Scientist: The target is a bacterial MoaD/ThiS family protein, and the binder is an antibody Fv.

Target sequence: MESKHMVRLELYGMARHLVGAGDMRVPVAPDATVGALLREAARLAPALVGVVLEADGTPIAPNYVLLDGRGTAALDDPVSDGDRPCLFVLASGG

Starting design: VH: QVQLKESGPGLVAPSQSLSITCTVSGFPLSNYPIHWVRQPPGKGLEWLGVIINEIRILYNSALMSRVSISKDNSKSQVFLKMKSLQTDDTAMYYCARLYVDLDEDSSGMDYWGQGTSVTVSS VL: QAVVTQESALTTSPGETVTLTCRSSTGAVTDDNGANWVQEKPDHLFTGLIGGTSVRLPGVPARFSGSLIGDKAALTITGAQTEDEAIYFCALFIDNQQVFGGGTKLTVL

The predicted pose of the binder on its target:
């Protein structure tokens, strides 16, 4: 039950800048929620805290999570195998 | 194909409330943020807010005490509610879809509804 | 509140290149403002052209391009056509709000 999976969390906007990469690998339980994923991301990458994520992993607007292709996600949503979680920005400027 | 259609009351008396429904088709509402925008007669566009998901909503700060946005994904409907209407709330009201291109790291308001006219008069 | 400023009107001719600009009262426009360009044709027909400063939305003709020029966002129409006669709005994301400019009426003669 407590074996962990490495989930690839894609990063956009300031999150990408602060981490220095377009994604990060986050170990979570197989049944983890989006909230659990982000809480662990905040622990692994403290530079995100106060800018992109609250200390508990809650996204700071205008950051939000996209899951399973293009679908927006709530923190209580599960992260399933095959999902593509992205920490995205409402007004991303490419 | 992708369509958004606004439906509202047309005529509203001052001090009353407004409800407008944006019905979408051709895409799953759960996947796309939806903007609300209005255009007073002969004037430019004024942003009212955006609903990202059921709990994350951003509002025009000048209007946020009077505006509420919600949605029902199962009905493919987004709702705009606005209270304490005055004559300067007379406008065309639009909903617009936010398209996200992850590969280009961009987003844009690609499809807009035809708009619904709201007149606030005594 | 932030104010977004556009030229009120511009005139061009078929085949010419025209550039519309979009300025923010809060400072230089950057990619973080996610500039959007939207076209309004009669009667109240709105279509998105550009998002993310420079990315054409699906189906938008290649003659439309977006960029940053100096401190402003810009929409360039390379080889304007008579059907490009329209009102063009920009929108900038500033302080967690989408702020529209006043719109530019483009006339193609």

Where is the binding site?

Colleague: It spans strand residues such as Tyr64, Leu66 and Phe88, neighboring loops, and the target's tail, Leu90 to Gly94. Numbering is sequential along each chain. All effects on binding are estimated from modeled structures, with neither tested experimentally.

Scientist: What does the first step, VH Y32I with VH V50H, do?

Colleague: Predicted binding is far weaker. VH Tyr32 has no stable target contact, and VH Val50 only grazes target Leu90. The variant cannot be placed reliably, so contacts leave the loss unexplained.

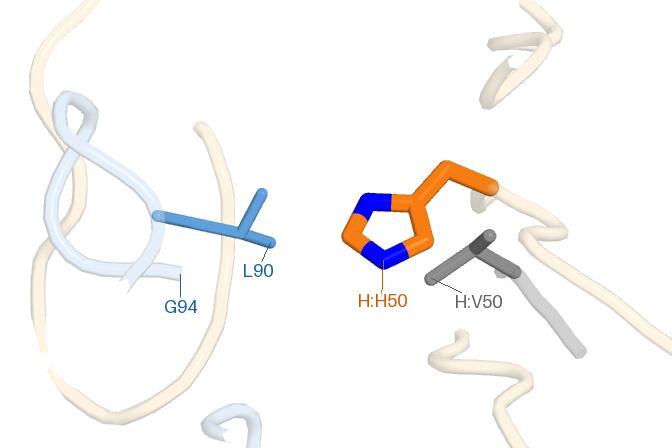
VH V50H is shown near target Leu90 and Gly94, with the old side chain gray, the new orange and target residues blue. Dashes in these pictures mark polar contacts in a single prediction; the text follows the consensus of the predictions, so the two can differ.

Scientist: What about VH N31W with VH D105F?

Colleague: The calculation strongly disfavors them. VH Asn31 rests against target Arg70 and Gly71, while VH Asp105 hydrogen-bonds to target Ser92 and Gly94. The new arrangement is uncertain, but phenylalanine cannot supply aspartate's side-chain hydrogen bonds.

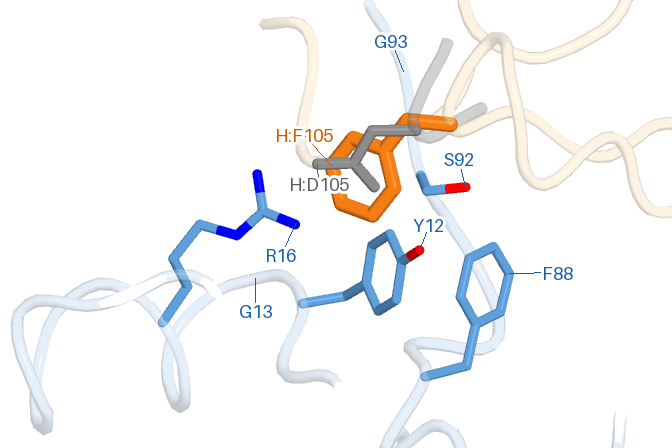
VH D105F is shown with target Tyr12, Phe88 and Ser92.

Scientist: And VH N31S with VH L102Y?

Colleague: That scores far below the start. In CDR-H3, Leu102 nestles among target Tyr12, Leu66, Cys86 and Phe88. Tyrosine may be too bulky there, though no dependable structure emerges and either replacement could be responsible.

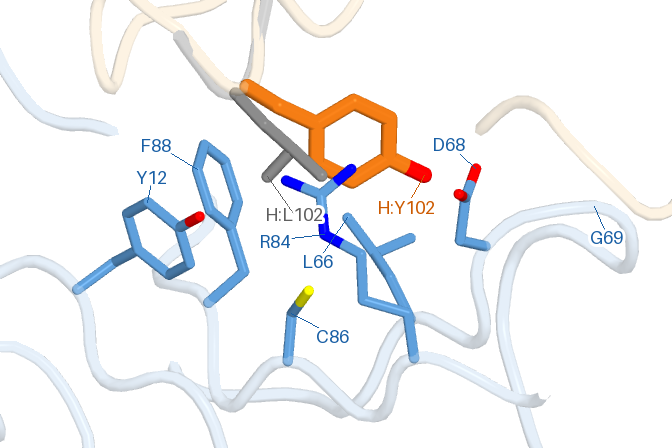
VH L102Y appears among target Tyr12, Leu66, Cys86 and Phe88.

Scientist: How do VH E104R and VL G34S fare?

Colleague: Predicted binding is essentially unchanged, so the start remains the current lead. Either residue at VH 104 only brushes target Gly94. VL Ser34 adds packing against target Ala91 and a hydrogen bond to Ser92's backbone, but VL Gly52 loses its bond to target Gly94, perhaps offsetting that.

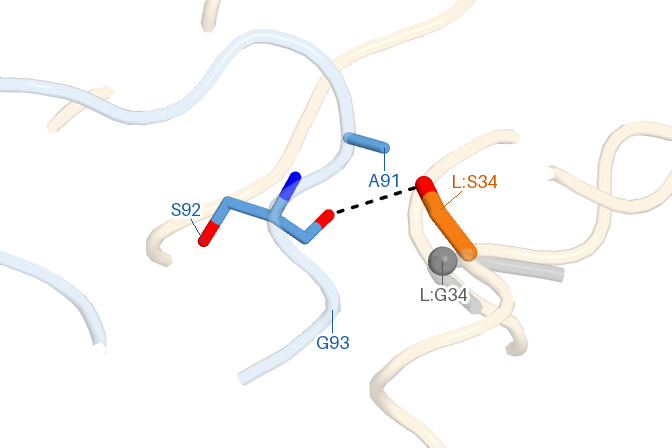
VL G34S is drawn beside target Ala91, Ser92 and Gly93.

Scientist: What follows from VH S107V with VL F93L?

Colleague: Predicted binding is greatly reduced, with no trustworthy placement. Valine lacks the hydroxyl that VH Ser107 offers to target Leu90's backbone, and leucine may cover target Pro62, Leu90 and Ala91 less fully than VL Phe93 does.

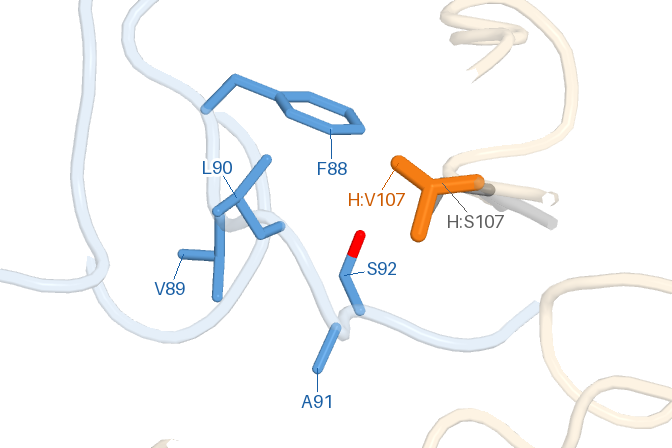
VH S107V is shown along target Phe88 to Ser92.

Scientist: And VH I52L with VL N96E?

Colleague: The pair is predicted to diminish binding. VH Ile52 lies against target Tyr64 and Leu90, while VL Asn96 skims target Ala61 and Pro62. Isoleucine's branching may fit better, but the variant's contacts are unresolved.

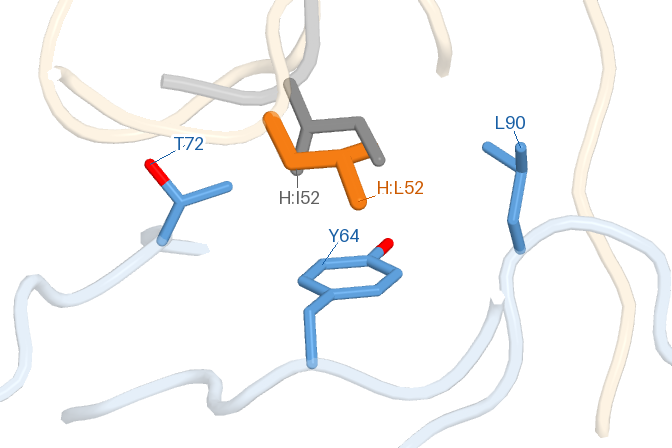
VH I52L appears with target Tyr64, Thr72 and Leu90.

Scientist: Suppose VH I52L comes with VL G52L?

Colleague: It scores far below the current lead, again without a reliable structure. VL Gly52 shares a backbone hydrogen bond with target Gly94, so an added side chain might crowd the tail's tip.

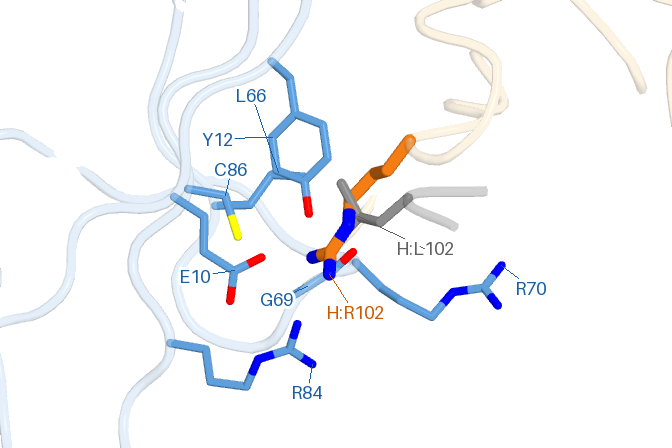
VH L102R appears among target Tyr12, Leu66 and Arg84.

Scientist: Just before that step in the series comes VH L102R with VL G34R. How does it compare?

Colleague: Predicted binding is far weaker, and the geometry is uncertain. Arginine brings length and positive charge to VH Leu102's largely nonpolar patch near target Arg84. At VL 34, it may crowd the tail that glycine barely reaches.

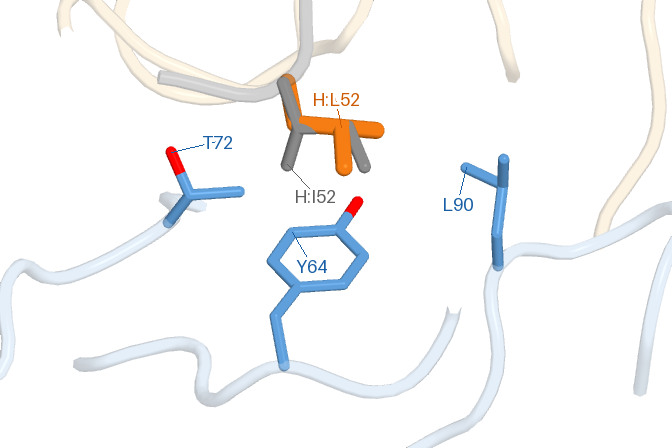
VH I52L, from the pairing with VL G52L, is drawn with target Tyr64, Thr72 and Leu90.

Scientist: What do VH P33I and VL D31G do?

Colleague: They are predicted to boost binding, and both enter the current lead. In CDR-H1, Pro33 meets only target Thr72, whereas isoleucine also reaches Tyr64 and Leu90, plausibly burying more nonpolar surface. VL Gly31 gives up packing on target Gly93 but keeps their backbone bond. VL Gly52's bond to target Gly94 disappears.

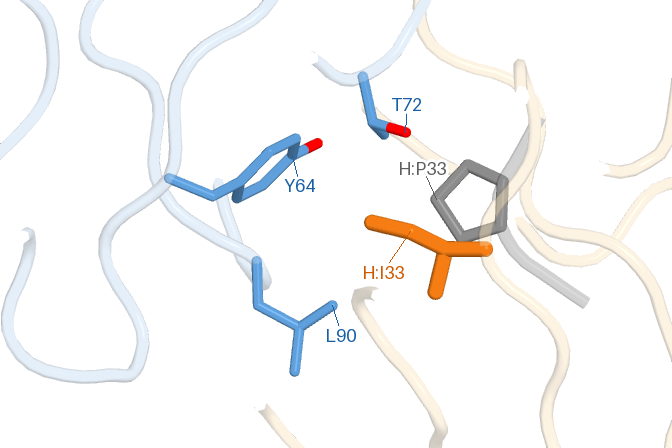
VH P33I is shown with target Tyr64, Thr72 and Leu90.

Scientist: And VH N31K with VH R56Q?

Colleague: Predicted binding is stronger, and both carry forward. VH Lys31 trades packing on target Arg70 for a backbone bond with Thr72. VH Gln56 keeps arginine's hydrogen bond to target Pro59's backbone and adds one to Asn63's. VH Leu58 also meets target Ala61, and VH Val100's backbone bonds to target Arg70. Either replacement may contribute.

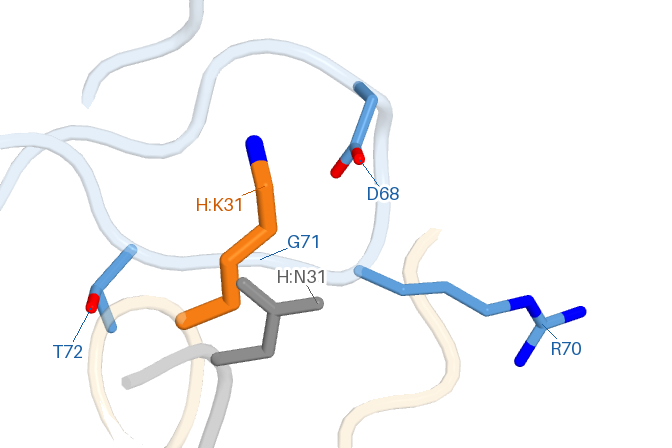
VH N31K appears beside target Arg70, Gly71 and Thr72.

Scientist: How about VH D101Y with VL F93M?

Colleague: That scores below the current lead. VH Asp101's faint contact with target Arg70 vanishes, as does VH Val100's bond to it. VL Met93 retains target Leu90 and Ala91 but loses Pro62. VL Asn96 picks up that proline, apparently without compensating.

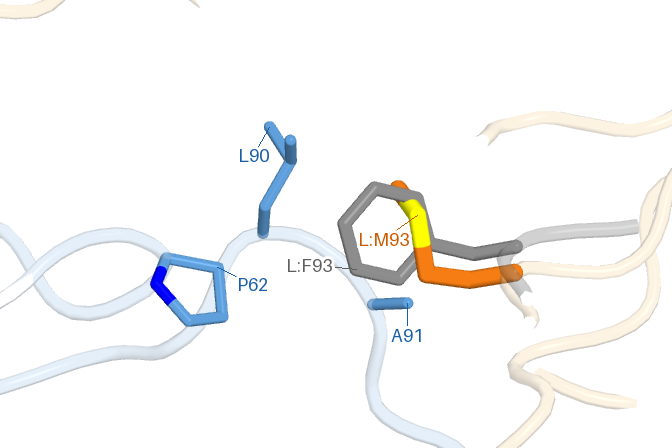
VL F93M is drawn with target Pro62, Leu90 and Ala91.

Scientist: And VH S106T with VL F93Q?

Colleague: Predicted binding is reduced. VH 106 stays marginal to the interface, while VL Gln93 keeps only target Ala91, and VH Val100 again loses its hydrogen bond. A polar amide probably suits this nonpolar patch less than phenylalanine does.

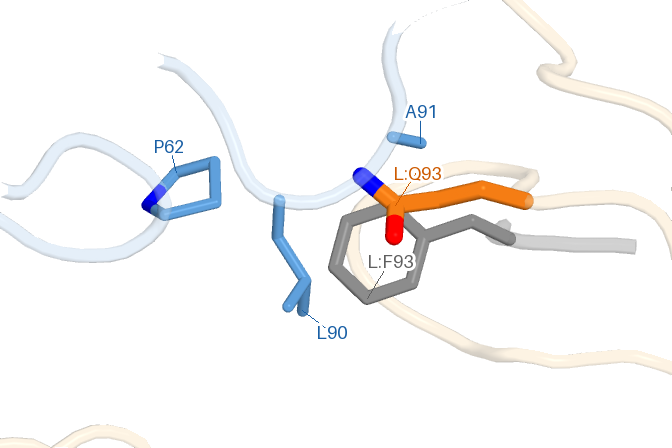
VL F93Q is shown with target Pro62, Leu90 and Ala91.

Scientist: What happens with VH L102F and VL F93Y?

Colleague: They are strongly disfavored by the calculation. VH Phe102 exchanges target Tyr12 and Cys86 for Leu66 and Gly69, while VL Tyr93 and VH Ile52 both lose target Leu90. The larger side chains may disturb the fit at both patches.

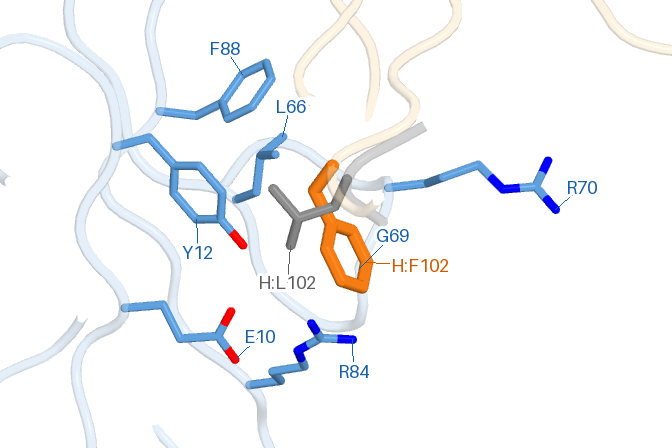
VH L102F appears among target Tyr12, Leu66, Gly69 and Phe88.

Scientist: And VH Q56Y with VH S107G?

Colleague: Predicted binding is much weaker. VH Tyr56 gains packing around target Asn63 but drops the Pro59 bond, and VH Gly107 loses serine's bond to target Leu90. The binder shifts, and despite new contacts elsewhere, VH Ile33, Val50 and Ile52 all leave that leucine, which likely matters.

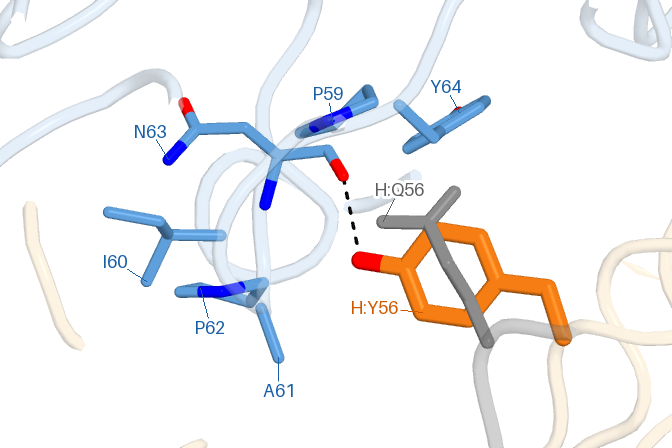
VH Q56Y is drawn along target Pro59 to Tyr64.

Scientist: What about VH L102T with VH S107D?

Colleague: Predicted binding is improved, and both are kept. VH Thr102 still contacts target Tyr12, Cys86 and Phe88, adds Leu66, and hydrogen-bonds with Tyr12, Gly69 and Arg84. A small side chain with a hydroxyl seems to suit this patch's polar rim. VH Asp107 bonds to the backbone of target Ala91 instead of Leu90. VL Gly34 gains a backbone bond, while VH Val100 and Asp105 each lose one. Neither replacement can be credited alone.

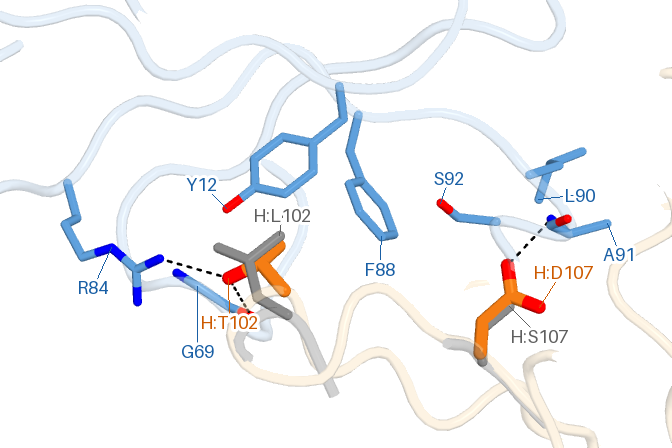
VH L102T and S107D are shown with target Tyr12, Gly69, Arg84, Leu90 and Ala91.

Scientist: Which design is best overall?

Colleague: The one combining VH N31K, P33I, R56Q, L102T and S107D with VL D31G. It scores far above the start, with a confidently predicted interface.

Final design: VH: QVQLKESGPGLVAPSQSLSITCTVSGFPLSKYIIHWVRQPPGKGLEWLGVIINEIQILYNSALMSRVSISKDNSKSQVFLKMKSLQTDDTAMYYCARLYVDTDEDSDGMDYWGQGTSVTVSS VL: QAVVTQESALTTSPGETVTLTCRSSTGAVTGDNGANWVQEKPDHLFTGLIGGTSVRLPGVPARFSGSLIGDKAALTITGAQTEDEAIYFCALFIDNQQVFGGGTKLTVL

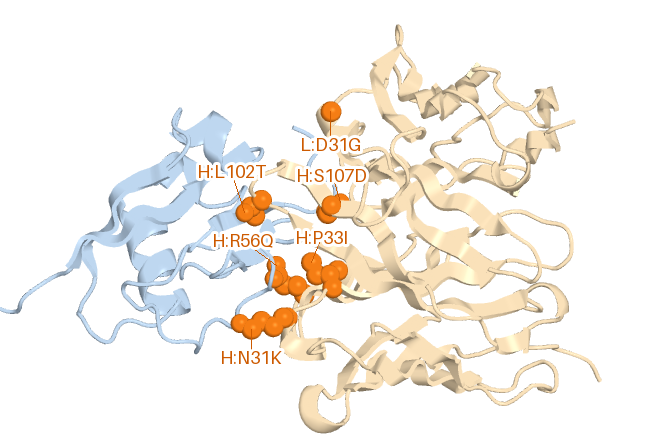
The whole complex shows the target in pale blue, the binder in pale orange and the changed side chains as orange spheres.

Scientist: So what does this target want from a binder?

Colleague: The predictions favor nonpolar cover around target Leu90: isoleucines at VH 33 and 52, which also meet target Tyr64, and phenylalanine at VL 93, which reaches target Pro62. They favor hydrogen bonds to the target's backbone from VH Gln56, Asp105 and Asp107, and a compact residue such as threonine at VH 102. Beside it, VH Asp101 and Asp103 form salt bridges with target Arg70 and Arg84.

They disfavor aromatics or arginine at VH 102, losing the polar side chain at VH 105 or 107, replacing VL Phe93 or VH Ile52, and bulk at VL 34 or 52 beside the tail. Since the replacements come in pairs, each single-position preference is an inference.